# Fitting a helical minibinder to an exposed aromatic sheet

Tyrosines and tryptophans on a protein surface pose a chemical problem: a partner must cover their rings while accommodating the charged groups around them. Here such a site spans the strands and a loop of a gliding motility-associated C-terminal domain-containing protein from unclassified Bacteroidota. All structures and binding changes come from a computer model's assessment of predicted interfaces, not from measurement.

Target sequence: MDEDVRVTICPTTLFVPNAFTPNGDGLNDVFKPVGIRVSDYRFQVYDKWGKLSFDTNNFDEGWQGAEYPADVYYYWITYTDSDGGSQSQKGTVQLLR

Starting binder, 94 residues: QNNLPSKRTLRRAYPVLTAINERFRREMRKNKDNPEKRRKLLRKYKPKFIKAARKYGFPEFTFIEDEEDDEHKYVFAMIEMHILITKIKDKIAQ

Structure prediction before any mutation:
């Protein structure tokens, strides 16, 4: 048996939407990263003053933003990829109403 | 990540970094409606954070990488410092 063949996996496997519309219409009501193949997951959202607005270790949980004004928000994601490498992603999201 | 200085060093660094960060955040909030002032404040505080990081053996911070100002850089700088100080606090408490 030959075990030396390996599939190379991209280090960045998460897509993060740049906007969401938490208006209860069933479309884009929840903000979360989309993807597979991550562990040690942490997903945080901050307001424009740097105040923590949402924080989770649960990949299936997203930010509903129901009590937050329409504005630019800031996310920070950390995880371990399938190669065991520590990864982080950061950026902005528009909360639209 | 376990690249932080020793617990004894962290106890010395924590009040210094916390004081710098608290002043930085206060000045940013005070100037919430003035992007030019916030840009100047980031330029003012970046060397203070780098000097403290070097003094206590932290990895050097470079939270302004490009040559154009980005309205989001100030917020990411505040977030990065919050995350670091929280890690230091947690490590000291262990």
């Amino acid at each position: 048996m030959d075990e030396d063949v390996r599939v190379t996996i991209c280090p960045t496997t998460l897509f993060v939407p740049n906007a969401f519309t938490p208006n209860g219409d069933g479309l884009n009501d929840v903000f979360k990263p989309v993807g597979i193949r991550v562990s040690d997951y942490r997903f945080q959202v901050y307001d424009k003053w740097g105040k923590l607005s949402f924080d989770t270790n649960n990949f299936d949980e997203g930010w509903q933003g129901a009590e937050y004004p329409a504005d630019v928000y800031y996310y920070w994601i950390t995880y371990t990829d399938s190669d065991g490498g520590s990864q982080s992603q950061k950026g902005t999201v528009q909360l639209l109403r | 990540q376990n690249n932080l200085p020793s617990k004894r060093t962290l106890r010395r660094a924590y009040p210094v970094l916390t004081a710098i960060n608290e002043r930085f955040r206060r000045e940013m909030r005070k100037n919430k409606d003035n992007p030019e002032k916030r840009r100047k404040l980031l330029r003012k505080y970046k060397p203070k954070f780098i000097k403290a990081a070097r003094k206590y053996g932290f990895p050097e911070f470079t939270f302004i990488e490009d040559e154009e100002d980005d309205e989001h850089k100030y917020v990411f700088a505040m977030i990065e410092m919050h995350i670091l100080i929280t890690k230091i606090k947690d490590k000291i408490a262990q």

Each round makes one or more swaps in the incumbent, the best design so far, and is judged against it. Swapped residues always belong to the binder.

## Around the target's Trp49, Trp76 and Lys90

Round 1 puts lysine in place of Arg29, which grazes target Trp49 from helix 1, and glutamine in place of Glu80, which rests on target Trp76 from helix 3. With these swaps, binding is likely to be better, and both are carried forward. Lys29 lies against Trp49, and Gln80 keeps the Trp76 contact. In the binder's loop, Ile64 reaches target Trp76 and Lys90, and Asp66 forms a salt bridge with that lysine, although binder Arg25, His72 and Met78 lose some interactions. A neutral amide may suit the ring better than a carboxylate, but neither swap is tested alone.

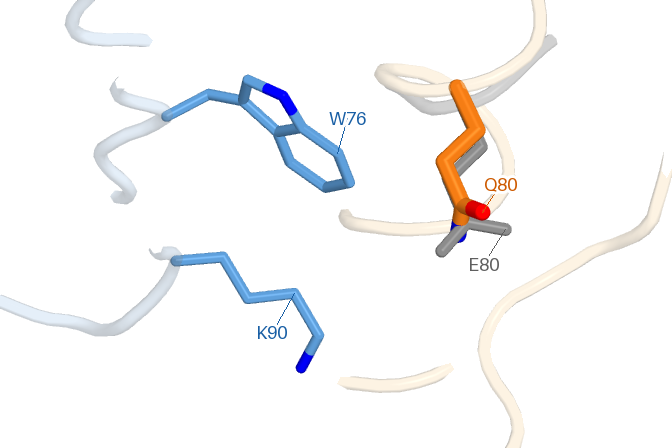
Glutamine in place of Glu80 near target Trp76 and Lys90, with the old side chain gray, the new one orange and target residues blue. Dashes in these pictures mark polar contacts in a single prediction; the discussion ignores those that don't recur across predictions.

Round 2 tries methionine in place of Gln80, against target Trp76. This seems to diminish predicted affinity sharply, and the model cannot place the binder reliably. The position may need a polar tip.

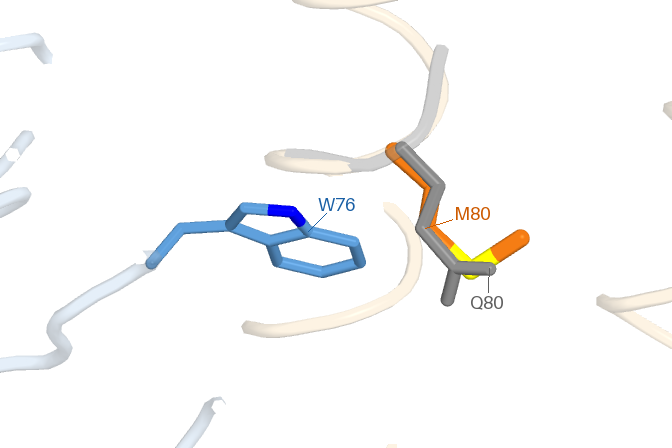
Methionine in place of Gln80, beside target Trp76.

Round 3 brings threonine in place of Asp66, the loop's partner for target Lys90, and tryptophan in place of Asp90, which brushes target Arg42. The pair is a major predicted setback, with no dependable pose. Removing acids near positive target residues could explain it.

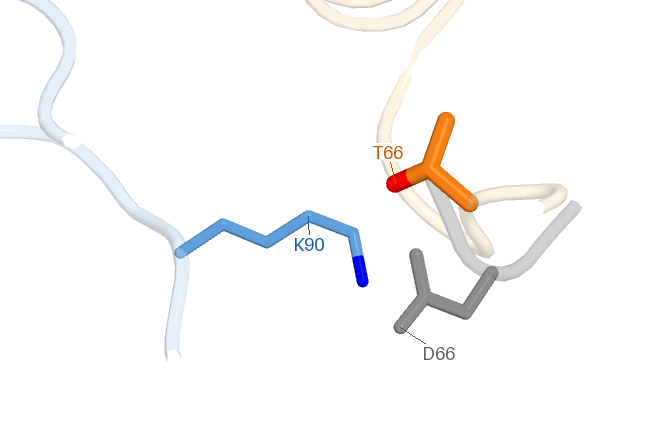
Threonine in place of Asp66, near target Lys90.

## Helix 3 and the helices beside it

Round 4 has leucine in place of Ile20, off the interface; glutamate in place of His72, on target Tyr74 and Thr92; and valine in place of Ile83, on target Trp76. Computed affinity decreases steeply. Both helix 3 positions keep their partners, and binder Met78 and His82 gain contacts. However, binder Arg25 loses its hydrogen bond to the backbone of target Gly50, and binder Glu67 its salt bridge to target Lys90. No single swap can be blamed.

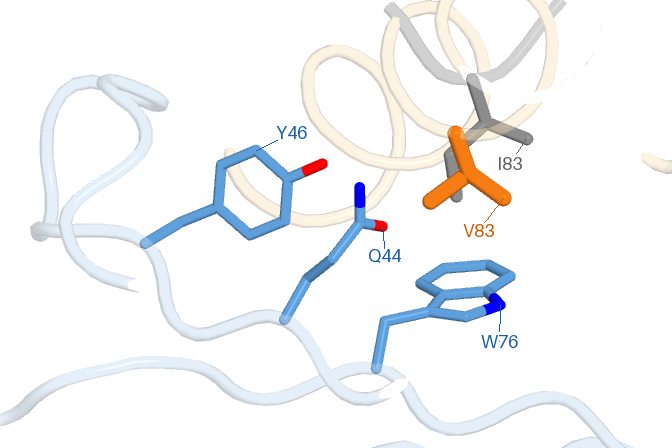
Valine in place of Ile83, with target Gln44, Tyr46 and Trp76.

Round 5 repeats glutamate in place of His72, on target Tyr74 and Thr92, with serine in place of Thr86, which skims target Arg42. The modelled complex weakens greatly. Its arrangement is too uncertain for contacts to explain why.

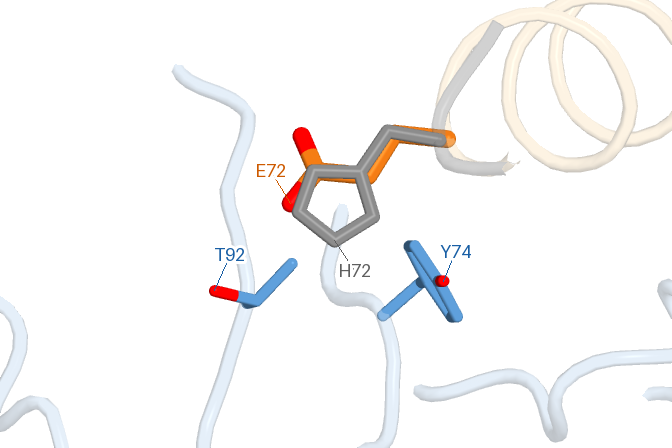
Glutamate in place of His72, beside target Tyr74 and Thr92.

Round 6 sets lysine in place of Arg23 and methionine in place of Phe24, helix 1 residues without lasting target contact. Predicted binding deteriorates badly. Neither newcomer engages the target; binder His72 regains a hydrogen bond to target Tyr74, while Glu67 loses its salt bridge. The effect may be indirect, perhaps through the binder's own packing.

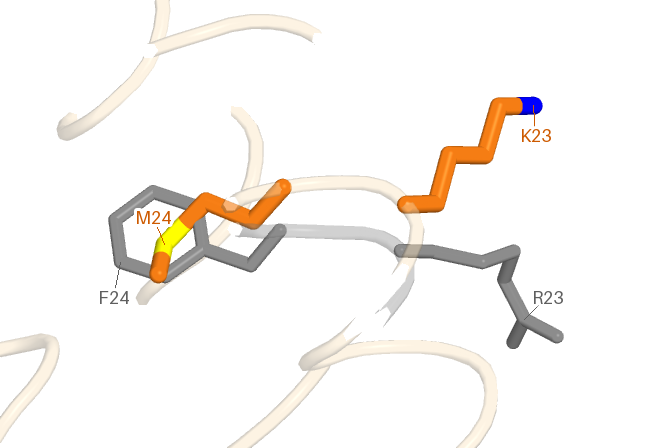
Lysine in place of Arg23 and methionine in place of Phe24, with no target residue close enough to draw.

Round 7 combines glutamate in place of Arg43, off the interface; tyrosine in place of His72, on target Tyr74 and Thr92; and valine in place of Ile79, on target Tyr46 and Trp76. Binding is likely to be much poorer, and no clear docking emerges. Valine may be too short to span those rings, though the other swaps could contribute.

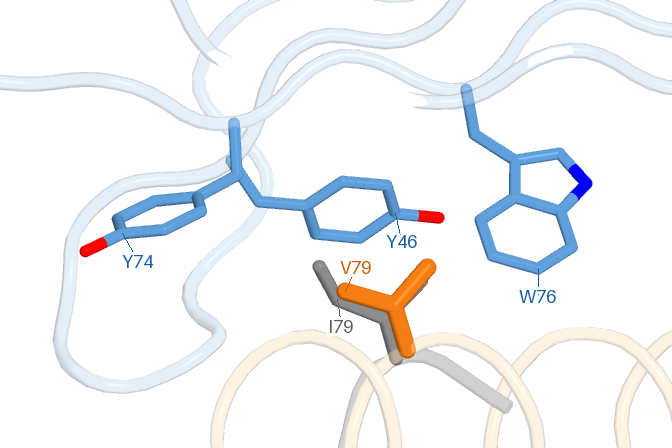
Valine in place of Ile79, among target Tyr46, Tyr74 and Trp76.

## The aromatic patch and the neighboring loop

Round 8 uses aspartate in place of Phe76, which covers target Tyr74, Trp76, Lys90 and Gly91, and valine in place of Ile83, on target Trp76. These seem to cut computed affinity severely, leaving the pose unresolved. Burying a charge where a broad ring sat is a plausible cause.

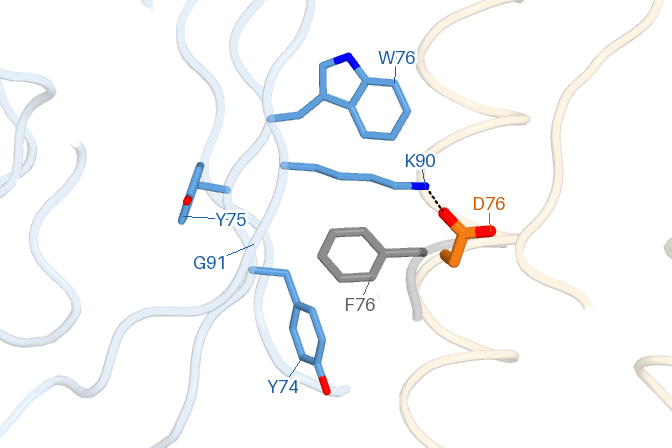
Aspartate in place of Phe76, facing target Tyr74, Tyr75, Trp76, Lys90 and Gly91.

Round 9 introduces glutamate in place of Lys29, on target Trp49, and glycine in place of Val75, on target Lys48 and Tyr74. This is a large setback for predicted binding, with no trustworthy complex. Glycine removes a nonpolar side chain and may loosen helix 3, while glutamate cannot offer the cation that tryptophan rings often favor.

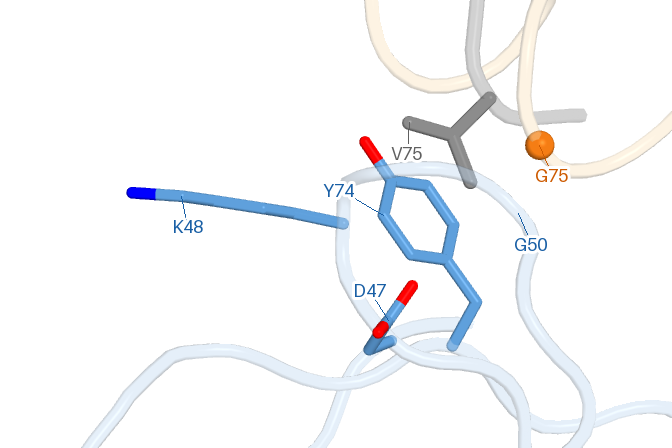
Glycine in place of Val75, near target Asp47, Lys48, Gly50 and Tyr74.

Round 10 takes glutamine in place of Arg25, which hydrogen-bonds to the backbone of target Gly50, and isoleucine in place of Gln80, on target Trp76. Expected affinity falls heavily, and the binder's placement is uncertain. Glutamine may not reach the loop, and isoleucine, like methionine earlier, lacks a polar tip.

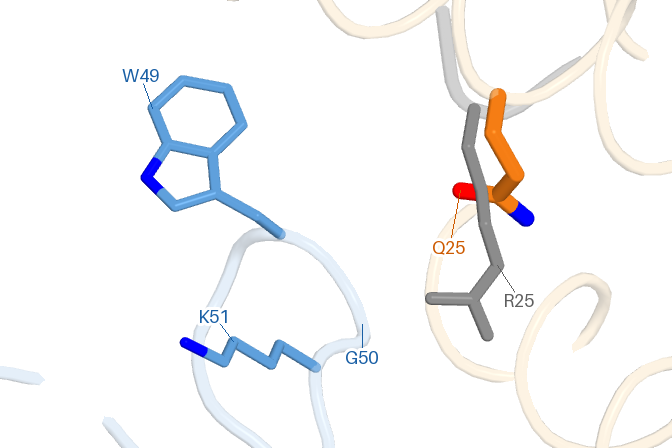
Glutamine in place of Arg25, laid onto the earlier design's pose, near target Trp49, Gly50 and Lys51.

Round 11 puts glutamine in place of Glu67, paired with target Lys90; aspartate in place of Val75, on target Lys48 and Tyr74; and histidine in place of Phe76, over target Tyr74 and Trp76. The predicted complex weakens drastically and has no settled geometry. Losing a charge pair while making the central patch polar probably accounts for this.

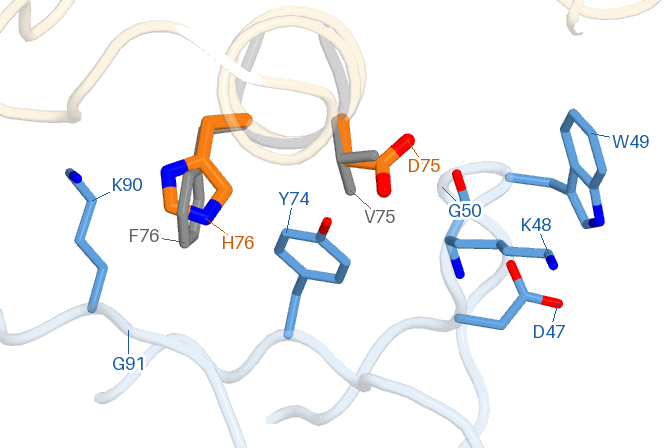
Histidine in place of Phe76 and aspartate in place of Val75, laid onto the earlier design's pose, near target Lys48, Trp49, Tyr74 and Lys90.

## Helix 2 and the length of helix 3

Round 12 tests arginine in place of Lys40, on helix 2 and clear of the target. Predicted binding holds about steady, so the incumbent stays. Arginine also makes no lasting contact and preserves the charge.

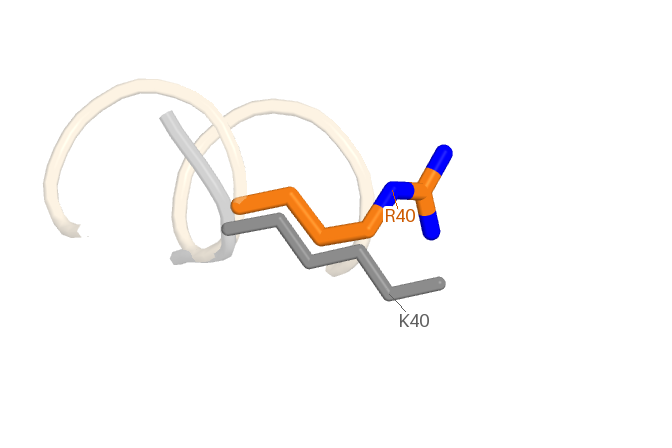
Arginine in place of Lys40, with no target residue near enough to draw.

Round 13 isolates serine in place of Thr86, at the fringe of target Arg42. Binding is likely to be comparable, and the swap is not kept. Serine touches Arg42 just as lightly, so the methyl group appears dispensable. This points to Glu72, alone or in combination, as the trouble in round 5.

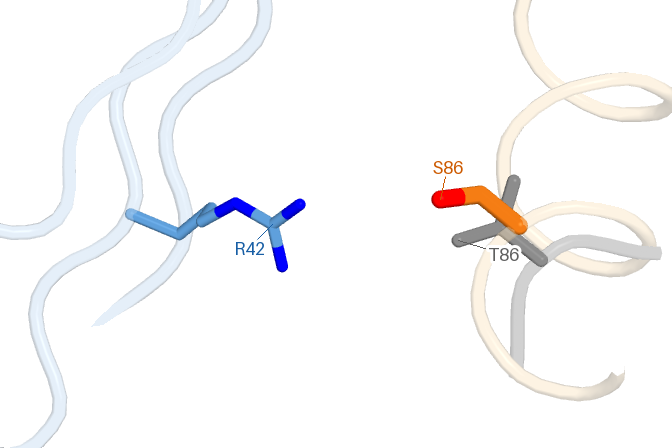
Serine in place of Thr86, near target Arg42.

Round 14 joins histidine in place of Leu42, off the interface; valine in place of Ile83, on target Trp76; and serine in place of Thr86, near target Arg42. The set seems to enhance predicted affinity and becomes the incumbent. His42 stays out of contact, Val83 still meets Trp76, and Ser86 also grazes target Gln44. Binder Arg25 gains target Lys51, Met78 returns to target Trp49, and His72 hydrogen-bonds to target Tyr74, while Ile64 and Glu67 release target Lys90. Smaller side chains may let helix 3 settle differently, but the credit belongs to the set.

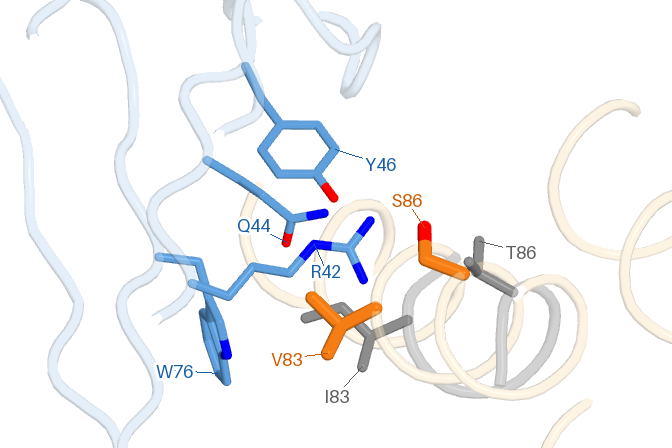
Valine in place of Ile83 and serine in place of Thr86, with target Arg42, Gln44, Tyr46 and Trp76.

Round 15 places phenylalanine in place of His72, hydrogen-bonded to target Tyr74, and tryptophan in place of Ile79, among target Tyr46, Tyr74 and Trp76. The pair is a severe predicted setback, yielding no credible pose. Tryptophan may crowd the rings; with round 7, this suggests position 79 is sensitive to size, though both rounds also put a larger ring at 72.

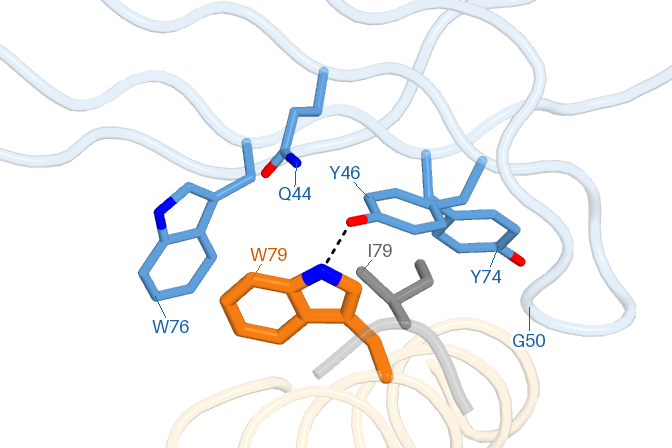
Tryptophan in place of Ile79, with target Gln44, Tyr46, Gly50, Tyr74 and Trp76.

Round 16 tries only glutamate in place of His72, which lies on target Tyr74 and hydrogen-bonds to it. Computed affinity increases, and the swap is kept. Glu72 only skims target Tyr74 and Thr92, while binder Glu67 recovers its salt bridge to target Lys90, so the benefit may be indirect. This design differs from round 5's only by His42 and Val83, which shows how strongly a swap's predicted effect can depend on its background.

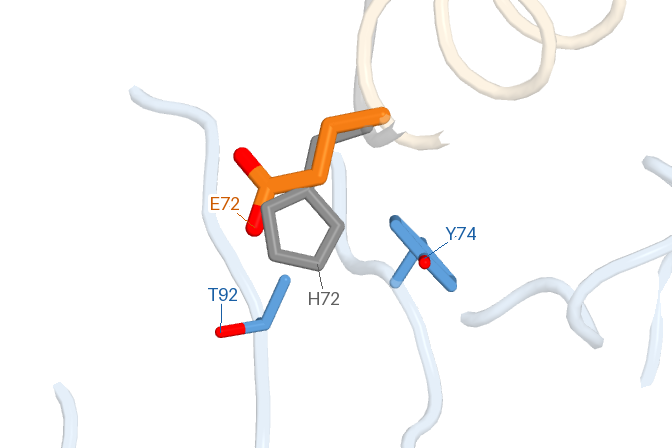
Glutamate in place of His72, next to target Tyr74 and Thr92.

## The whole interface

The round 16 design is the best overall, predicted to bind far better than the start, with a confidently modelled interface. It carries Lys29, His42, Glu72, Gln80, Val83 and Ser86.

Final binder: QNNLPSKRTLRRAYPVLTAINERFRREMKKNKDNPEKRRKLHRKYKPKFIKAARKYGFPEFTFIEDEEDDEEKYVFAMIQMHVLISKIKDKIAQ

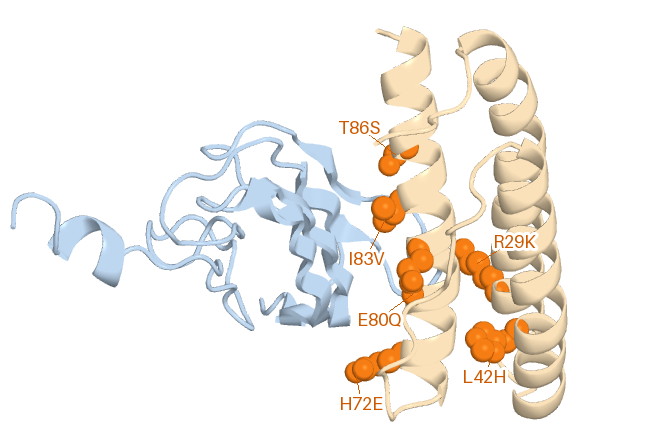
The final complex, target pale blue and binder pale orange, with side chains that differ from the start as orange spheres.

The predictions favor a nonpolar center on the binder's helix 3: Val75, aromatic Phe76, medium-sized Ile79 and Val83 over target Tyr46, Tyr74 and Trp76, with polar Gln80 alongside. Long binder side chains, Arg25, Lys29, Lys32 and Met78, surround target Trp49.

At the rim, they favor complementary polar groups. Binder Asp66 and Glu67 pair with target Lys90, and binder Asp90 with target Arg42. Binder His82 and Ser86 hydrogen-bond to target Tyr46 and Gln44, respectively. Glutamate at 72 is favored only in the later background.

The models argue against methionine at binder position 80. Less certainly, since these swaps come in groups, they discourage polar residues at 75 and 76, glycine at 75, resizing 79, larger rings at 72, isoleucine at 80 and removing the rim's acids.